Side-chain recognition between a minibinder and amicyanin

The target was amicyanin from Pseudomonadota: MNITLIRQCARQLAIALAIKGLVGAMPSACAEEPAQQVAAVSAPVVSIDNFAFNKDTLTVPAGTKVTWTNHDDMLHTIVDETKSFKSDPLDSGDSFSHVFDKPGTYKYFCSLHPHMTGTIIVQ

The starting design was a 63-residue minibinder: DDDDKFMRIFAKALKKSPALRAKYLEQLEKSGNPPTSRADFLEFMREFREEYEEFIREMMKDD

Co-folded model of the target and the binder:
């Protein structure tokens, strides 16, 4: 019966923290919950331009969402060499995002232009 | 411009057509010198542009 109320409390506390406790009267009732804000502080973007990724190698902490944005007027894709992730074809202005939860090295390429390669190092 | 128009038409057709993607990849393999830039791509495609435009036209006709 009480599980739903506990989940709602945790959600409300996350919002209140962002407001710096201006409401004051409803402090973190879930203060013993780990601070979730430590992971994935930034959301890096890899640009695709002139048949190249603007970052050959990108190192991110686990939990980071990486976004690829296609700035070419040519179609490109993002395909992991081990096939753990694969984008739909990206037209000009399209984006693809993937959250890297597991530490490791992920080499990827464009399936239409296999010489276009990149690496994500997740720590 | 004519190159810009071709790029837009070709990119949109590639997105819609697995057959065109397969044809394009096969052509790159046969050439052994795939394009590494937009300018390189346009030069590479200059010889094949009419063939691809015809393929795209036929593809849309069967829509």
């Amino acid at each position: 019966m009480n599980i739903t109320l506990i989940r709602q409390c945790a959600r409300q506390l996350a919002i209140a923290l962002a407001i710096k406790g201006l409401v004051g009267a409803m402090p973190s009732a879930c203060a013993e919950e780990p601070a979730q804000q430590v992971a994935a502080v930034s959301a890096p973007v890899v640009s695709i331009d002139n048949f190249a990724f603007n970052k050959d190698t990108l190192t991110v902490p686990a939990g980071t969402k990486v976004t690829w944005t296609n700035h070419d007027d040519m179609l490109h894709t993002i395909v992991d060499e081990t096939k753990s992730f694969k984008s739909d074809p990206l037209d000009s202005g399209d984006s693809f995002s993937h959250v890297f939860d597991k530490p490791g090295t992920y080499k990827y390429f464009c399936s239409l232009h296999p010489h276009m390669t990149g690496t994500i190092i997740v720590q | 411009d004519d190159d810009d128009k071709f790029m837009r038409i070709f990119a949109k057709a590639l997105k819609k057509s697995p057959a065109l993607r397969a044809k394009y990849l096969e052509q790159l393999e046969k050439s052994g010198n795939p394009p590494t830039s937009r300018a390189d791509f346009l030069e590479f495609m200059r010889e094949f542009r009419e063939e691809y435009e015809e393929f795209i036209r036929e593809m849309m006709k069967d829509d």

The site lay mostly on the target's loops and combined nonpolar side chains (F51, M74, L75, L112), aspartates (D73, D91, D94) and histidines (H113, H115). The binder's first helix lay across M74 and L75, its second met L112 and H113, the following loop reached H115, and its third helix faced N50, F51, D73 and M74. All structures and binding effects described here came from computation, not experiment.

The first design, T36R+R38K+F41A, scored far below the start and was discarded. In the binder, T36 had rested on target H115, R38 had engaged target N50 and D73, and F41 had covered target F51 and M74. Losing the aromatic ring may have left a gap, but no reliable complex emerged to show it.

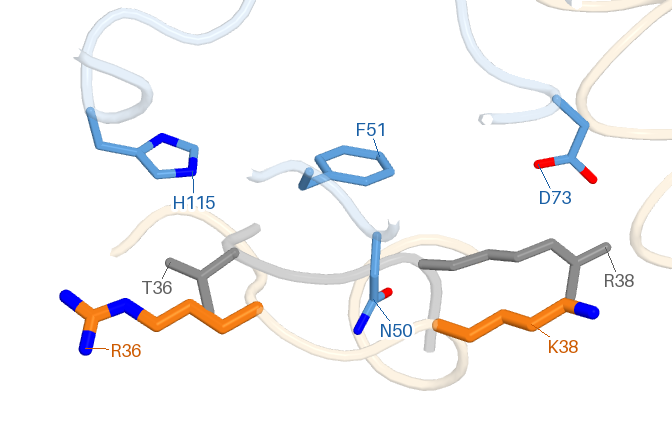
R38K and T36R overlaid on the earlier pose near target N50, F51, D73 and H115, with old side chains gray, new ones orange and target residues blue. Throughout, dashed lines are the polar contacts of just the one model drawn; the text follows the consensus of the predictions, so the two can differ.

L25V+E29R+T36R was predicted to improve binding and became the running best. V25 on the second helix still met target L112, R36 in the loop still met target H115, and R29 had no steady partner. Binder P34 and P35 gained contacts with target H115 and F51, respectively, while K15 lost one with target D91. The loop may have settled more closely, though no single replacement could be credited.

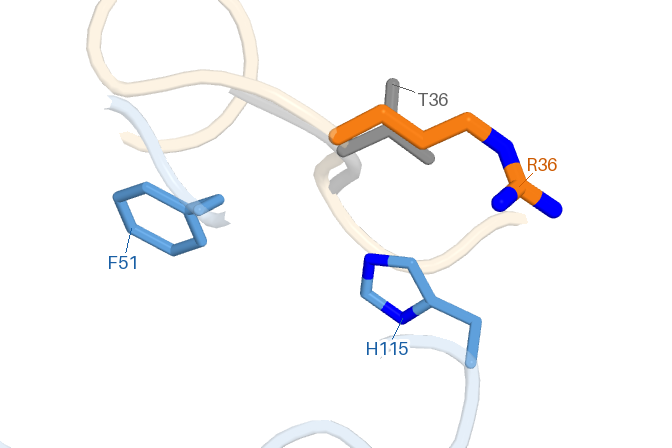
T36R beside target F51 and H115.

With Y24F+P34R+R38E, predicted affinity was far lower than for the running best, and the binder could not be placed with confidence. Phenylalanine lacked the hydroxyl that presumably made Y24's hydrogen bond to target H113, and P34 had leaned on target H115. Glutamate at 38 would also tend to repel target D73, the former salt-bridge partner.

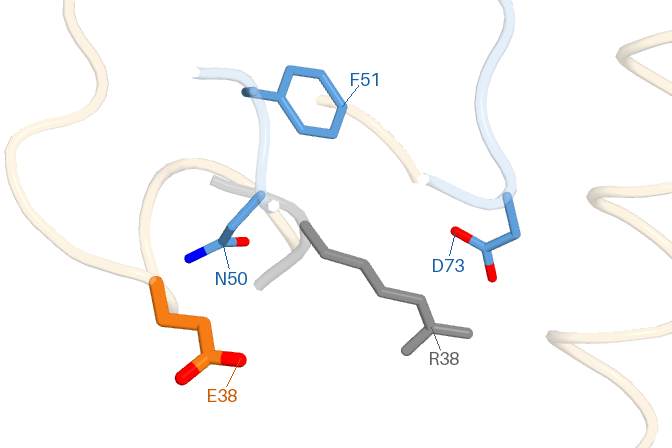
R38E overlaid on the earlier pose near target N50, F51 and D73.

A11S+L14M+K16H, all on the first helix, was computed to be favorable and was carried forward. Where A11 had only grazed the target, S11 lay against its M74 and hydrogen-bonded to its D91 and L75 backbone. Flexible M14 reached target M74 as well as L75. H16 had no steady partner, and P34 loosened from target H115. A small hydroxyl plausibly suited this polar edge of a nonpolar patch.

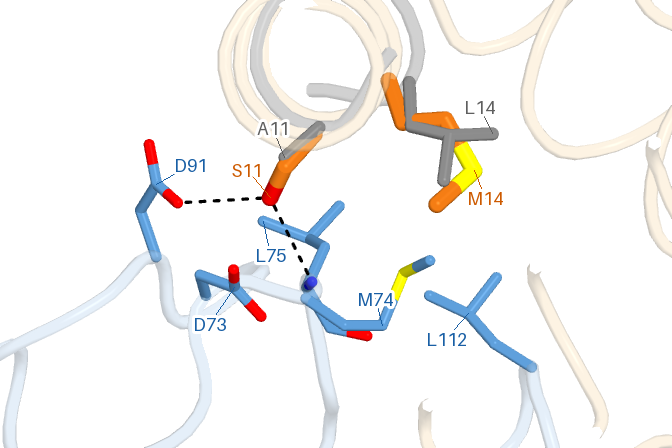
A11S and L14M among target D73, M74, L75, D91 and L112.

M7L+K12R+S37Y was predicted to impair binding severely. M7 had nestled against target D73 and M74, which branched leucine only brushed, perhaps for lack of reach. Neither R12 nor Y37 found a firm partner. Contacts were redistributed elsewhere, and binder P35 lost its backbone hydrogen bond to target H115.

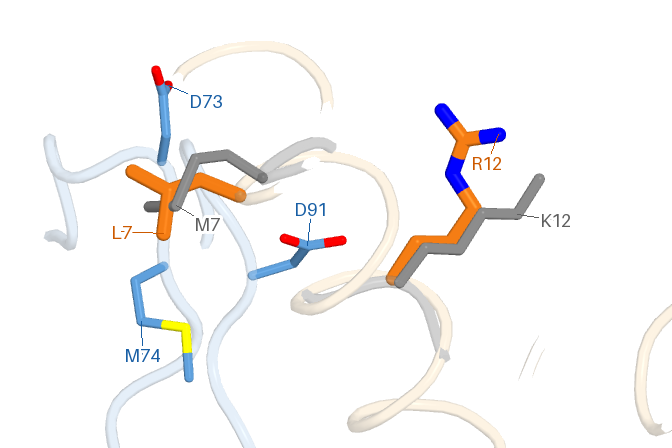
M7L and K12R near target D73, M74 and D91.

F10P+K12G+K15S+R38S scored far below the running best and gave no dependable pose. It removed the side chains through which F10 met target M74, and K15 and R38 paired with target D94 and D73. Proline and glycine may also have destabilized the first helix.

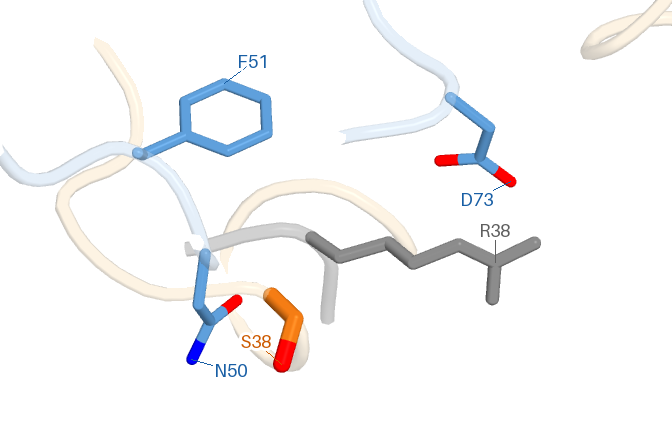
R38S overlaid on the earlier pose near target N50, F51 and D73.

For Y24A+R36N+F41L, predicted affinity was much lower, and the binder's placement was uncertain. Y24 had engaged target H113, R36 target H115, and F41 target F51 and M74. Shrinking all three probably removed too much contact surface.

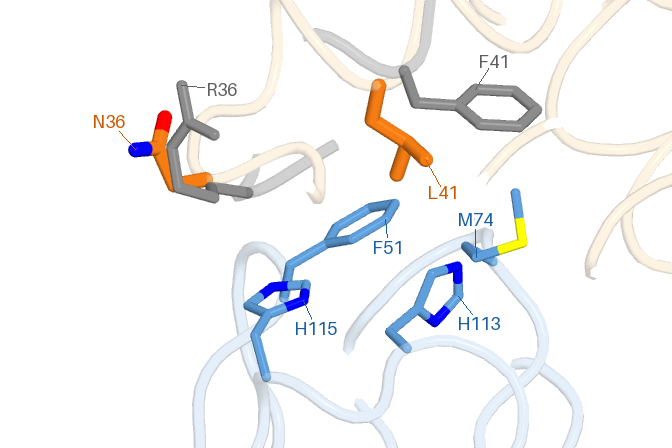
F41L and R36N overlaid on the earlier pose near target F51, M74, H113 and H115.

L28Q+S31V+P34F+R38K was predicted to boost binding and became the running best. Q28 on the second helix hydrogen-bonded to the target's L112 backbone, which a leucine side chain cannot do. F34 settled against target H115, while V31 made no steady contact. K38 kept the backbone hydrogen bond to target N50 but released D73, which paired with binder R8 instead. Binder D4 no longer lay near that aspartate, possibly easing repulsion, although F10 and M14 lost contact with target M74. With R36 and K38 both tolerated here, F41A became the likeliest liability in the first design.

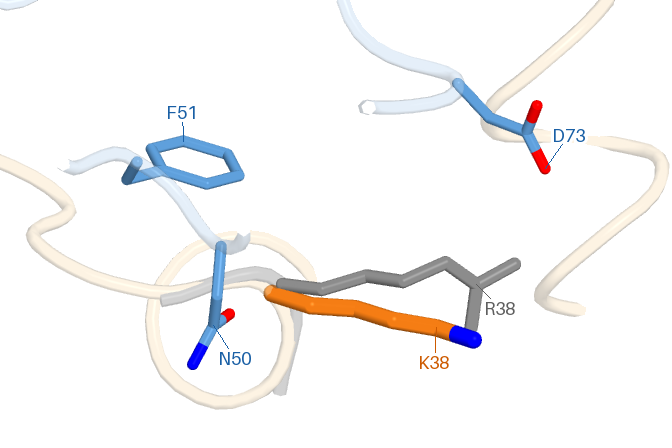
R38K beside target N50, F51 and D73.

S11A+M14L+R36K+Y52F was computed to be strongly unfavorable. A11 still touched target M74 but gave up serine's hydrogen bonds to target D91 and the D73 and L75 backbone. K36 lost the hydrogen bond that R36 had by then formed with target H115. L14 stayed on target L75 and binder position 52 remained off the interface, so the polar losses seemed the likelier cause.

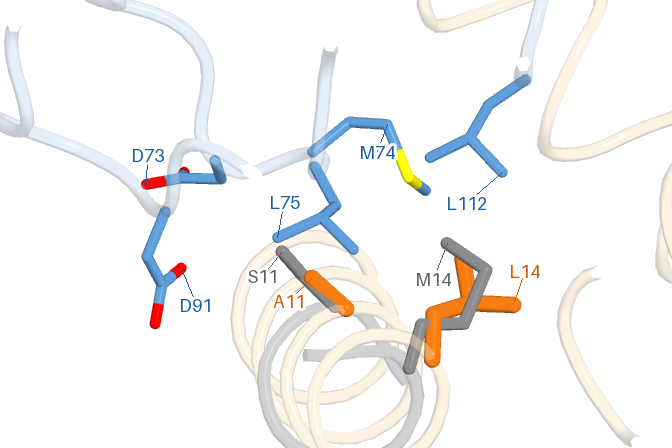
S11A and M14L among target D73, M74, L75, D91 and L112.

R8Y+K15R+F34G was predicted to diminish binding greatly. Neutral Y8 could not keep the salt bridge to target D73, and G34 had no side chain to lay on target H115. R15 paired with target D91 instead of D94, while binder S11 lost its bond to D91, suggesting competition for that carboxylate.

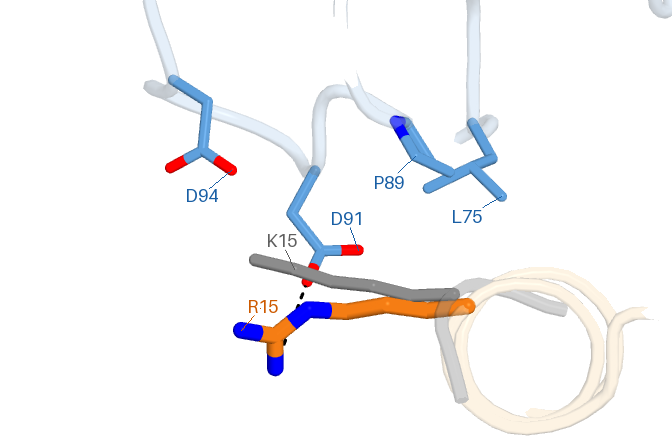
K15R near target L75, P89, D91 and D94.

R8S+M14K+F34Q+K38W scored far below the running best, with no trustworthy model of the complex. It took away the arginine paired with target D73 and the ring on target H115, and added bulk near target N50. It also put a charge where methionine had met nonpolar target L75, which was probably costly to bury.

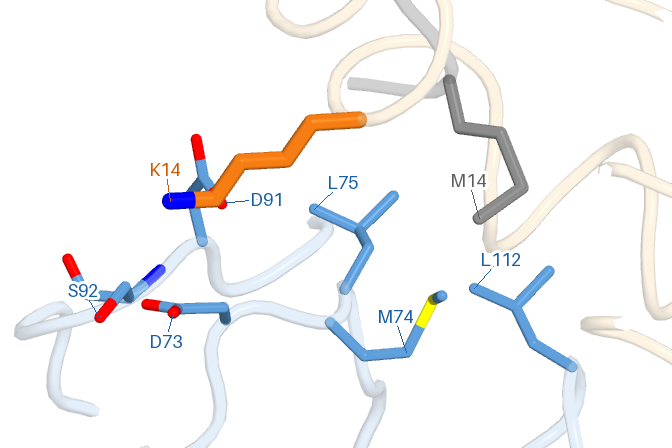
M14K overlaid on the earlier pose near target M74, L75, D91 and L112.

Predicted affinity for M7L+F34Y+P35R+S37F was far lower. L7 kept target M74 but lost D73. In the loop, F37 gained target N50, yet neither Y34 nor R36 rested on target H115. Replacing the rigid proline may have reshaped the loop, so tyrosine alone could not be blamed.

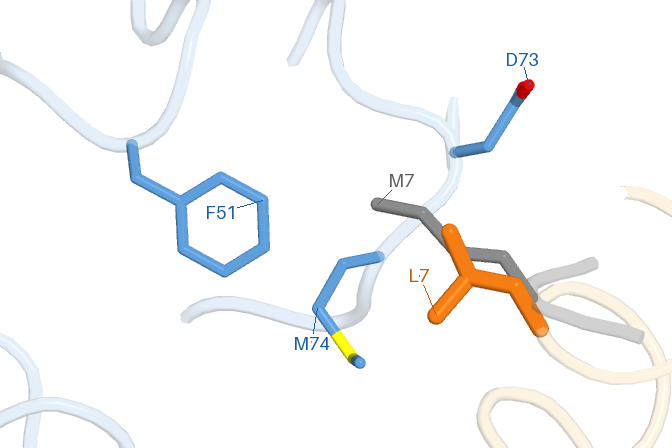
M7L beside target F51, D73 and M74.

R21W+F34L+S37T was predicted to impair binding heavily. On the second helix, W21 kept target P89 and L112 and exchanged L75 for T77. L34 still met target H115, and T37 gained target N50. Elsewhere, S11 lost its bond to target D91 and binder D4 again approached target D73, but the contacts did not readily explain so large a drop.

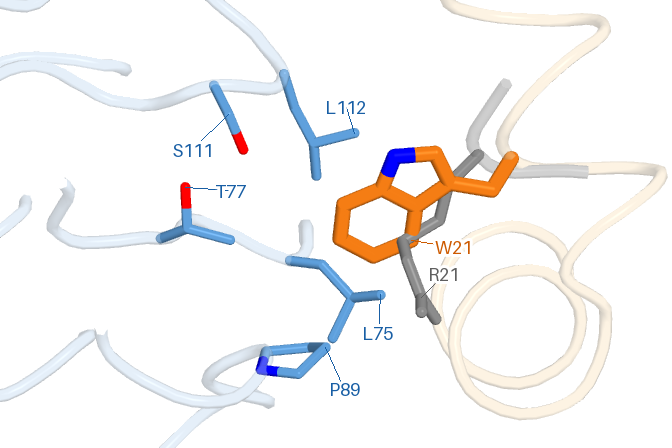
R21W among target L75, T77, P89, S111 and L112.

M7V+K15N+F41L was computed to be highly unfavorable, and the binder adopted a different pose. Position 7 left target D73 and M74 for L75, P89 and L112. N15 met target V79 with no salt bridge to D94, and L41 traded target F51 for L112. The smaller side chains apparently no longer held the original alignment.

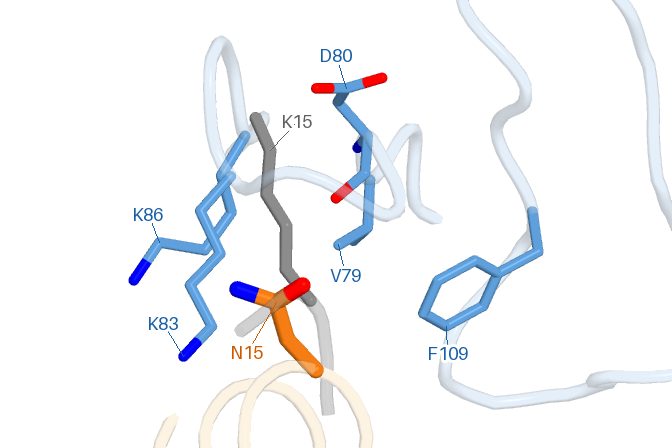
K15N near target V79, D80, K83, K86 and F109, with the old binder overlaid on the new pose.

R8K+K12E+S37N scored far below the running best. K8 still touched target D73 but formed no salt bridge. K12 had come to pair with target D91 in the running best, so glutamate probably turned attraction into repulsion. N37, like serine, only skimmed target N50 and F51.

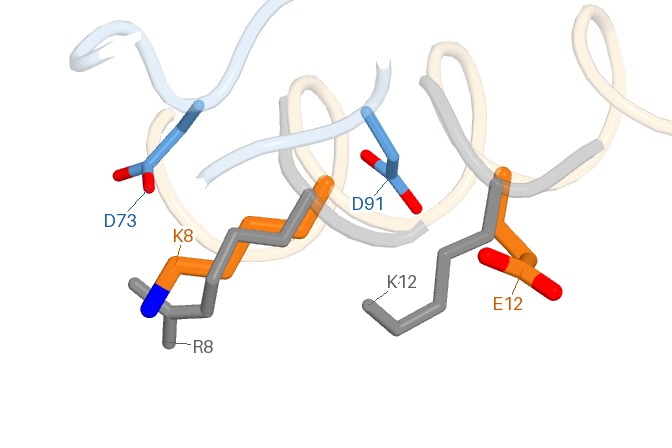
R8K and K12E opposite target D73 and D91.

F34E+A39E+D63A was predicted to diminish binding sharply. E34 lost target H115, the pose shifted, and binder M7 parted from target D73. Positions 39 and 63 had no steady contacts before or after, which pointed to the missing ring, although its effect was not isolated.

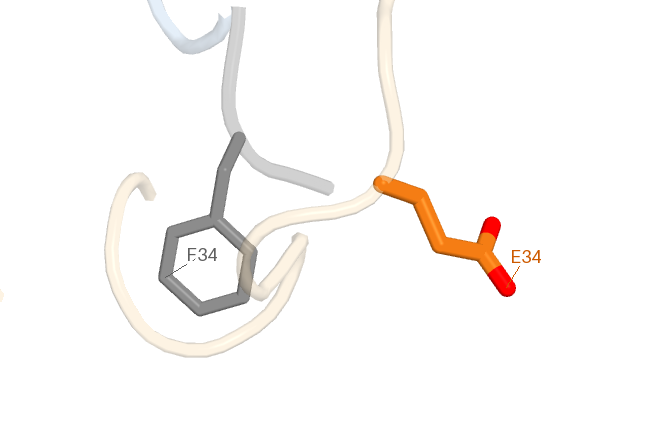
F34E, with the old binder overlaid on the new pose.

The best design overall combined L25V+E29R+T36R, A11S+L14M+K16H and L28Q+S31V+P34F+R38K. It scored far above the start, and its interface was modelled with confidence. Its sequence was: DDDDKFMRIFSKAMKHSPALRAKYVEQQRKVGNFPRSKADFLEFMREFREEYEEFIREMMKDD

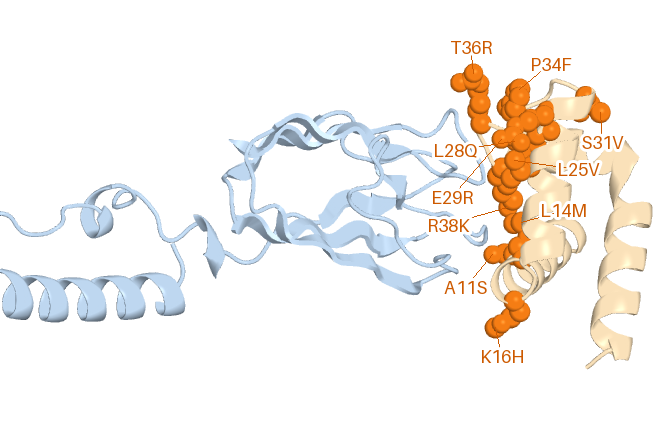
The final complex, with the target pale blue, the binder pale orange and side chains changed from the start as orange spheres.

The predictions favored nonpolar contact bordered by well-placed charges and hydrogen bonds. Binder M7, M14, V25 and F41 covered target M74, L75, L112 and F51, helped by the long side chain of R21. Positive R8, K12 and K15 matched target D73, D91 and D94. A small hydroxyl at binder position 11 and an amide at 28 reached the target's backbone, while position 38 held target N50 through a backbone hydrogen bond with either arginine or lysine. Target H113 was suited by tyrosine at 24, and H115 by phenylalanine at 34 with arginine at 36.

Because replacements came in groups, these preferences remained inferences. The predictions argued against acidic side chains facing the target's aspartates, smaller residues at 24 or 41, loss of the ring at 34, branched residues at 7, a charge at 14, and helix breakers in the first helix.